# A minibinder against a HIT domain-containing protein

The target is a HIT domain-containing protein, from a family named for its histidine triad motif. The site in question combines a hydrophobic patch with acidic loop residues and the chain's N-terminus.

Target sequence: MGEATLFERIVEGSLPSHPVARGQGWYAFLDVFPRRPGHTLVVPERGVPRLADLGPEERRLLMDGVAEAQRRLSAVFDTEDFLVLIHDGAGAGQEVPHVHVHVLPRTPGDGGHALPFLWPDSQGGRADDEELAAWSQDLVKA

Starting binder, 65 residues: SFIALLSPSERRALIDAIERFVEKADGNLSKEEIEAVAEILSELAEYRERAYYYYLWFKINYVDQ

Co-folded model of the target and the binder:
């Protein structure tokens, strides 16, 4: 594949895409397998696989791109509600090793599900307070 | 086609194998190999976004040359 990621090639224009918007440090284009009409990907210009591998300014600019995509999607698809998510890493479902933020317009009755459905076998419910406290203590010190 | 009969994980494994094959060939693919890869990728492109863009890249760099 050479040195550039597939999404870097899309950003630079050597692969075709369906643009939504472009700004400083970011590009937004339509997902070709949309889960909803208007399903958009927002990517940083630099192809790194992990959100944490972006610098602070790159992360800020990426989120500016997400907000602009939402504004444009609201204007066309007449909704103010979105599911915004990142598959951060191959183990979380990332297939192209380049950060991409999914922006999915949501409307009542659209068949989409909230976070609990992602793990349908999880029992859910209120967590044990002692377990949460122990994890919190470890995480604060990390 | 046989691609339609594969599981999602089997399709991913096939994409991985094709990418490795093309990378190892380093531009030294025969016409027959290019045609075979393009055919497989064109079908995989109907199932996965990664395969769709890799197929477009492969077409630009090998088929349309």
């Amino acid at each position: 594949m050479g040195e550039a990621t597939l999404f870097e090639r899309i950003v630079e224009g050597s692969l075709p895409s369906h643009p939504v918007a472009r700004g400083q440090g970011w590009y937004a284009f339509l997902d070709v397998f949309p889960r909803r009409p208007g399903h958009t990907l927002v990517v940083p210009e630099r192809g790194v696989p992990r959100l944490a591998d972006l610098g602070p300014e790159e992360r800020r600019l990426l989120m500016d791109g997400v907000a602009e995509a939402q504004r444009r999607l609201s204007a066309v698809f007449d909704t103010e509600d979105f599911l915004v998510l990142i598959h951060d890493g191959a183990g979380a479902g990332q297939e192209v090793p380049h950060v991409h933020v999914h922006v999915l317009p949501r409307t009542p009755g659209d068949g989409g599900h909230a976070l609990p459905f992602l793990w349908p076998d999880s029992q859910g419910g209120r967590a044990d307070d002692e377990e949460l406290a122990a994890w919190s203590q470890d995480l604060v010190k990390a | 086609s046989f691609i339609a009969l594969l599981s999602p994980s089997e399709r991913r494994a096939l994409i991985d194998a094709i990418e490795r094959f093309v990378e190892k060939a380093d531009g030294n693919l025969s016409k027959e190999e290019i045609e075979a890869v393009a055919e497989i990728l064109s079908e995989l492109a109907e199932y996965r976004e990664r395969a769709y863009y890799y197929y477009l890249w492969f077409k630009i760099n090998y088929v349309d040359q």

On the target, helical L6, F7 and I10 join loop residues M1, L15, P16, V32, F33 and V96 to provide nonpolar surface, while D31 and E95 supply negative charge. The binder meets this site mainly through its third helix. All structures and outcomes here are computed predictions, untested by experiment. Mutations always refer to the binder, and the starting design is the first lead.

## Round 1: R12A, A45S, R48K

Binder R12, in helix 1, grazes target A90 and Q94; A45, in helix 2, brushes target F33; and loop residue R48 forms a salt bridge with target E95. With R12A, A45S and R48K, predicted binding holds steady, and the lead stands. A12 loses contact and S45 still brushes F33. Lysine preserves the salt bridge, which probably explains the tolerance.

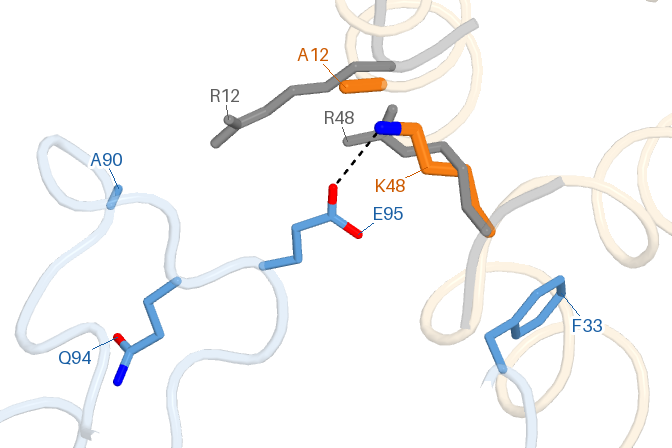
R48K and R12A near target F33, A90, Q94 and E95, with old side chains gray, new ones orange and target residues blue. These views use one predicted model apiece and draw its polar contacts as dashes; the discussion ignores those that don't recur across predictions.

## Round 2: E46D, Y47L, E49R

Binder E46 and Y47, in helix 2, skim target F33. E49, in helix 3, rests against target V32 and F33, near the like-charged D31. Predicted affinity for E46D, Y47L and E49R is compromised. R49 forms salt bridges with target D31 and E95 but leaves V32, while D46 and L47 remain peripheral. Charge pairing apparently fails to offset the lost packing or another cost of these mutations.

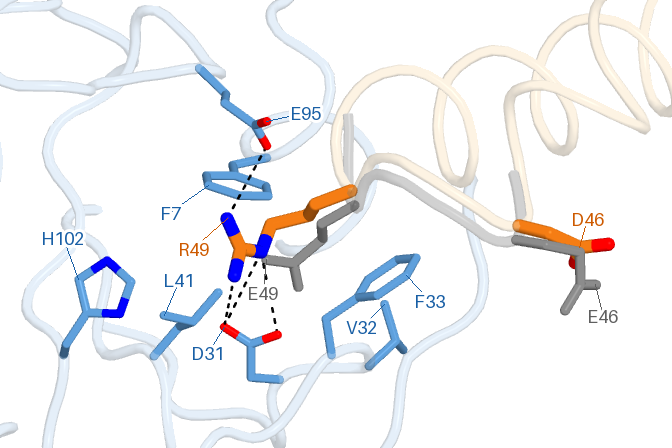
E49R and E46D with target residues including D31, V32, F33 and E95.

## Round 3: E46Q, E49Q, R50E

Besides the two glutamates near target F33, this round changes helix 3 residue R50, which lies against target E95 and V96. Together, E46Q, E49Q and R50E are expected to leave affinity intact. Q49 hydrogen-bonds to target D31 and, through backbone, to E95. However, E50 puts negative charge beside E95, and binder R48 loses its salt bridge, so gains and losses may cancel.

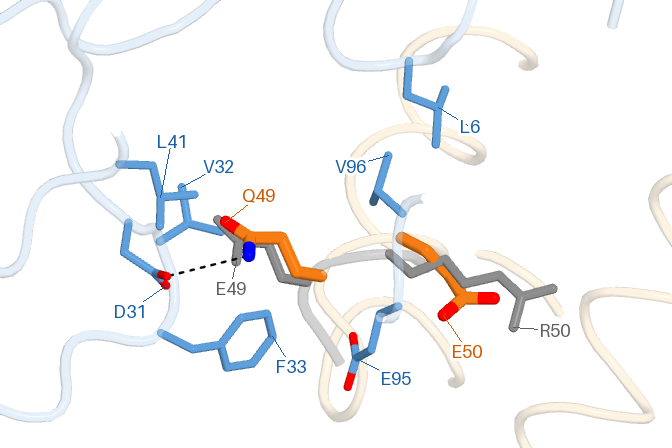
E49Q and R50E with target D31, V32, F33, E95 and V96.

## Round 4: K24A, E46D, Q65R

Binder K24, in helix 1, and the terminal Q65 have no lasting target contact, and E46 only skims target F33. After K24A, E46D and Q65R, computed affinity holds. The replacements are equally peripheral, which likely explains the result.

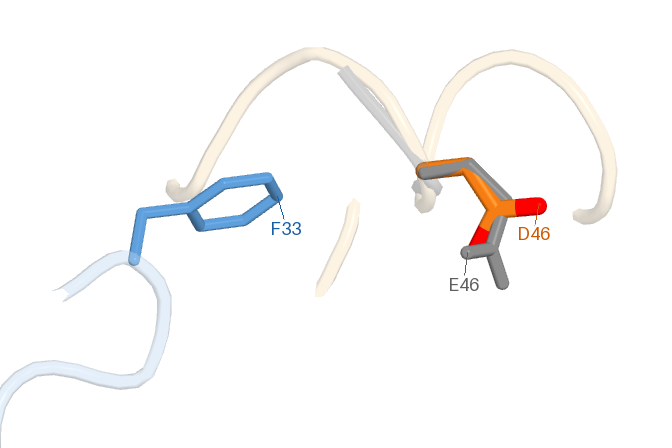
E46D beside target F33.

## Round 5: E23D, V37I, E49G

Binder E23, in helix 1, and V37, in helix 2, lack stable target partners, whereas E49 sits near target D31. The E23D, V37I, E49G mutant should bind about as well as the current lead, still the starting design. D23 hydrogen-bonds to the backbone of target M1, and binder R48 settles against target E95. Glycine removes the like charge but gives up most packing on target V32 and F33, plausibly an even trade.

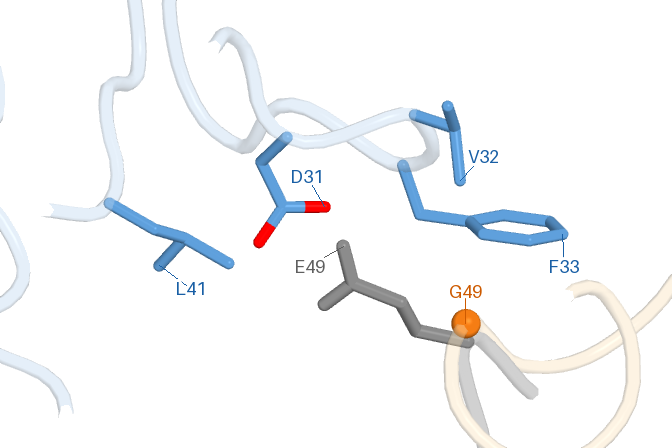
E49G with target D31, V32, F33 and L41.

## Round 6: E23D, R48A, Y54M

Binder E23 is unengaged, R48 pairs with target E95, and Y54, in helix 3, covers target M1 and L6. With E23D, R48A and Y54M, the binder is predicted to bind more strongly and becomes the current lead. D23 again bonds to the M1 backbone, A48 surrenders the salt bridge, and M54 lies against L6. Flexible methionine may suit this nonpolar spot, but no mutation is isolated.

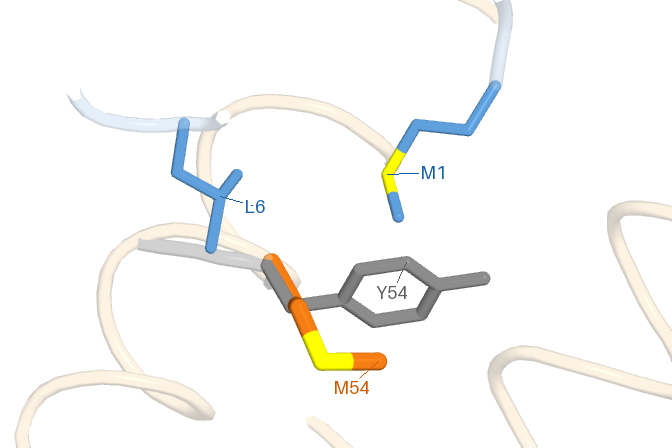
Y54M beside target M1 and L6.

## Round 7: A48I, R50N, Y52L

Binder A48 lightly contacts target F33 and E95, R50 rests on target E95 and V96, and Y52, in helix 3, meets target V32. With A48I, R50N and Y52L, predicted binding weakens sharply. No reliable binding geometry emerges, so new contacts cannot be assigned. Shortening two packing residues or crowding the loop with branched isoleucine could be responsible.

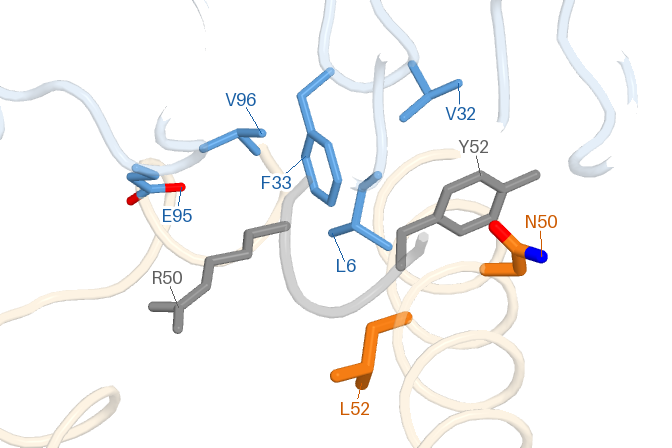
R50N and Y52L, laid onto the earlier design's pose, with target L6, V32, F33, E95 and V96.

## Round 8: L5S, S42K, A48G

Binder L5, in a loop, and S42, in helix 2, make no persistent target contact, while A48 grazes target F33 and E95. Modelled affinity for L5S, S42K and A48G is essentially unaltered, and the lead stays. G48 keeps the same faint contacts, suggesting that alanine's methyl group contributes little.

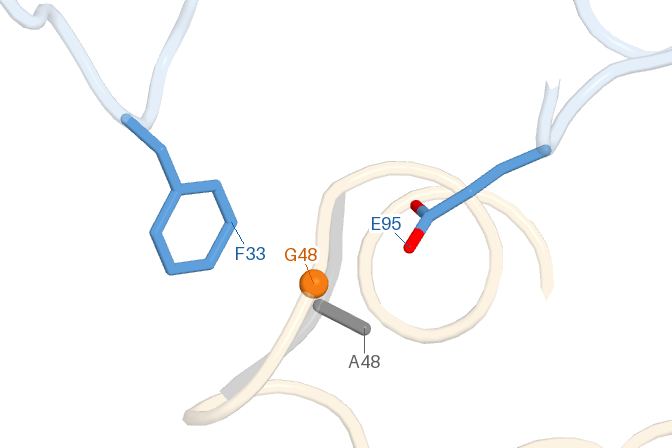
A48G near target F33 and E95.

## Round 9: E35K, A48G, E49N

Binder E35, in helix 2, lies outside the interface and A48 at its edge. E49 contacts target V32 and F33 and bonds to the V32 backbone, but remains near D31. E35K, A48G and E49N are expected to raise affinity, and all three enter the current lead. K35 makes no contact, G48 brushes F33, and N49 hydrogen-bonds to D31. Replacing repulsion with a hydrogen bond is the likeliest cause, though it is not isolated. Glutamine made a similar bond in round 3, where R50E may have masked a benefit.

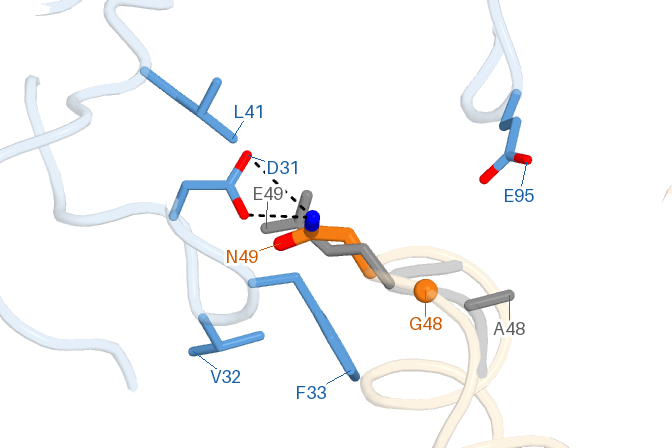
E49N and A48G with target D31, V32, F33, L41 and E95.

## Round 10: D23H, A45R, G48I

Binder D23 now bonds to the backbone of target M1 and G2, while A45 and G48 skim target F33. As a result of D23H, A45R and G48I, predicted affinity falls steeply. The binder cannot be placed with confidence. Both variants carrying I48 behave this way, hinting that the loop resists isoleucine, although losing aspartate or adding arginine may also matter.

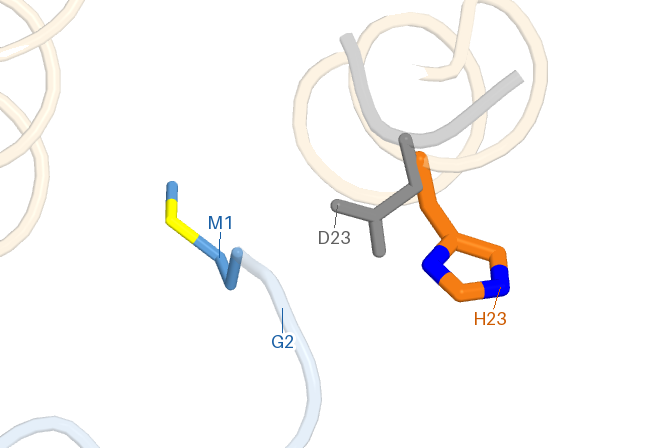
D23H with target M1 and G2.

## Round 11: I15L, R20E, S42K

Binder I15 and R20, in helix 1, and S42 have no regular target partners. The I15L, R20E, S42K mutant should bind much as the current lead does, and is not retained. The new residues also stay off the interface, probably why even a charge reversal is tolerated.

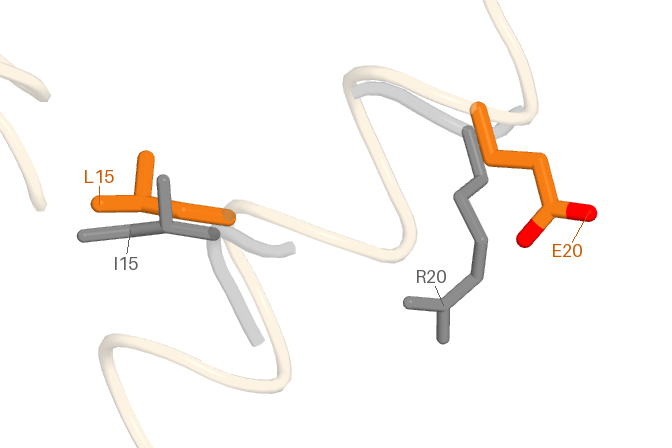
I15L and R20E, with no target residue close enough to draw.

## Round 12: E19I, D23N, L56F

In binder helix 1, E19 lies against target M1 and D23 holds the M1 and G2 backbone. L56, in helix 3, meets target P16. With E19I, D23N and L56F, the binder is predicted to bind far more weakly. I19 loses contact, N23 bonds only to M1, and F56 still meets P16. A looser hold on the target's N-terminus is a plausible cause, though phenylalanine's bulk could contribute.

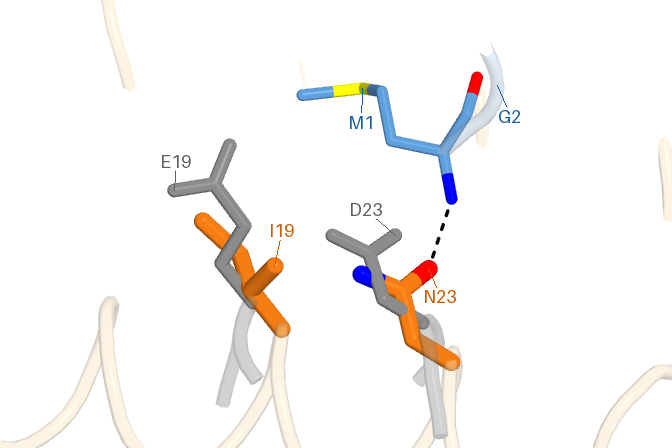
D23N and E19I with target M1 and G2.

## Round 13: D23S, E46R, M54Q

Binder D23 bonds to the target's N-terminal backbone, E46 grazes target F33, and M54 nestles against target M1 and L6. With D23S, E46R and M54Q, modelled binding weakens. S23 loses the hydrogen bonds, Q54 scarcely reaches L6, and R46 stays marginal. Serine is probably too short, and glutamine too polar for this hydrophobic surface.

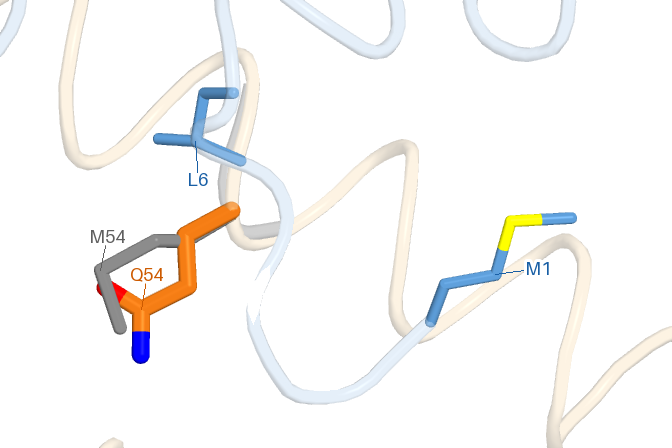
M54Q beside target M1 and L6.

## Round 14: D23V, Y47K, R50Y

Binder D23 engages target M1 and G2, Y47 brushes target F33, and R50 lies along target E95 and V96. Predicted affinity for D23V, Y47K and R50Y is severely compromised. V23 touches M1 without hydrogen bonds, Y50 adds target L6 to its contacts, and binder R12 gains bonds to the backbone of target Q94 and E95. These additions apparently cannot replace the aspartate's bonds or the positive charge near E95.

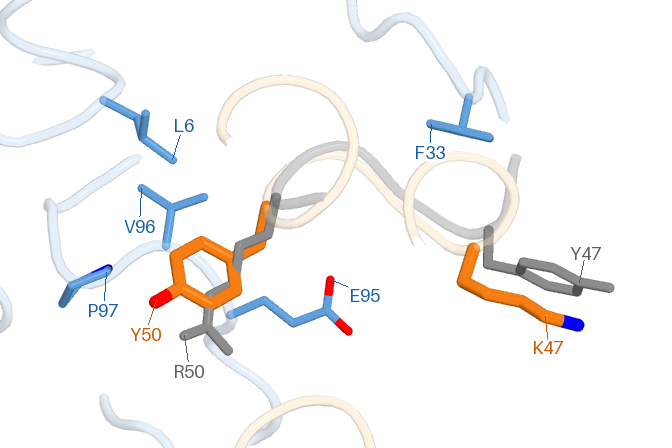
R50Y and Y47K with target L6, F33, E95, V96 and P97.

## Round 15: E19D, E46R, N49T

Binder E19 rests on target M1, E46 skims target F33, and N49 bonds to target D31. E19D, E46R and N49T are expected to lower affinity. D19 hardly reaches M1, and T49 trades the D31 bond for contact with target F7. Either loss could explain the decline, and R46, shared with round 13, cannot be excluded.

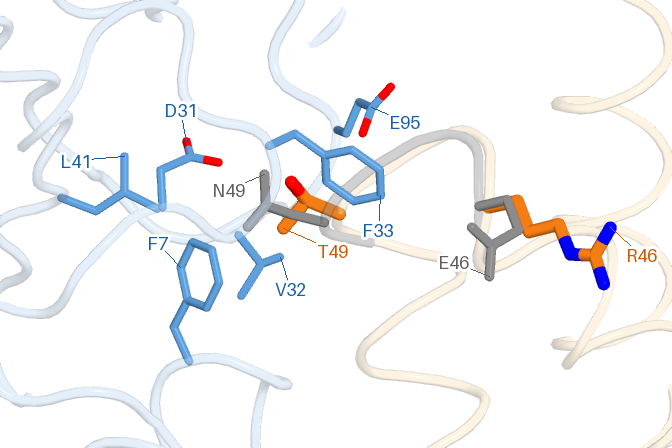
N49T and E46R with target residues including F7, D31, V32 and F33.

## Round 16: E19D, Y53L, I60V

Binder E19 contacts target M1. In helix 3, Y53 covers target L6, F7 and I10, and I60 grazes target S14, L15 and P16. As a result of E19D, Y53L and I60V, computed affinity drops greatly. L53 keeps tyrosine's partners and adds L15, while V60 loses contact. D19 bonds to the M1 backbone as binder D23 loses that bond, and binder M54 leaves L6. Removing the aromatic ring may shift how the binder sits, though the three effects are not separated.

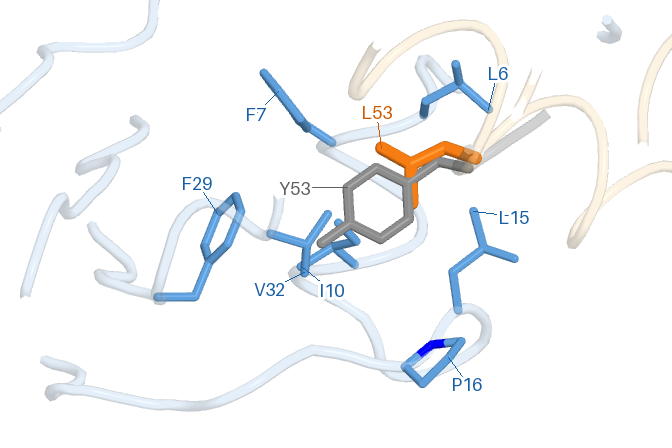
Y53L with target residues including L6, F7, I10 and L15.

## The final design

The best design is the round 9 lead, carrying E23D, E35K, R48G, E49N and Y54M. It is predicted to bind far better than the start, through a confidently modelled interface.

Final sequence: SFIALLSPSERRALIDAIERFVDKADGNLSKEEIKAVAEILSELAEYGNRAYYMYLWFKINYVDQ

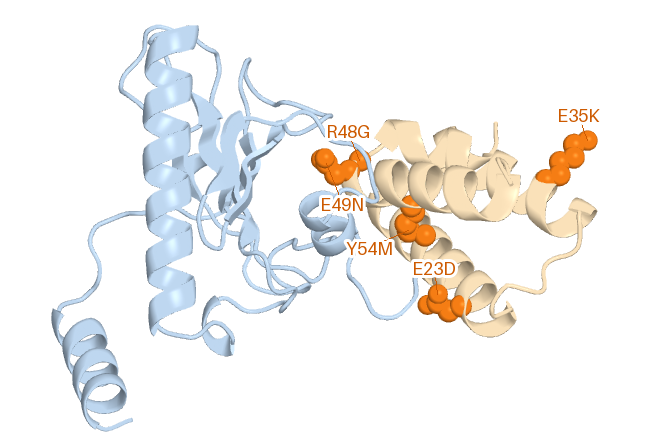
The final complex, with the target pale blue, the binder pale orange and side chains that differ from the start as orange spheres.

## What this target wants

The predictions favor a nonpolar face on binder helix 3: aromatic Y53 on target L6, F7 and I10, M54 on target M1 and L6, Y52 on target V32, and L56 on target P16. Binder W57 covers target M1, R9 and L15, but was never varied.

Around this face, they favor a neutral amide at binder position 49 for target D31, arginine at 50 along target E95 and V96, and E19 and D23 at the target's N-terminus. Position 48 can be small and needs no salt bridge.

The changes to avoid, all inferred from combined mutations, are isoleucine at 48, leucine at 53, glutamine at 54, arginine or threonine at 49, and replacements that cost D23 its hydrogen bonds to the target backbone.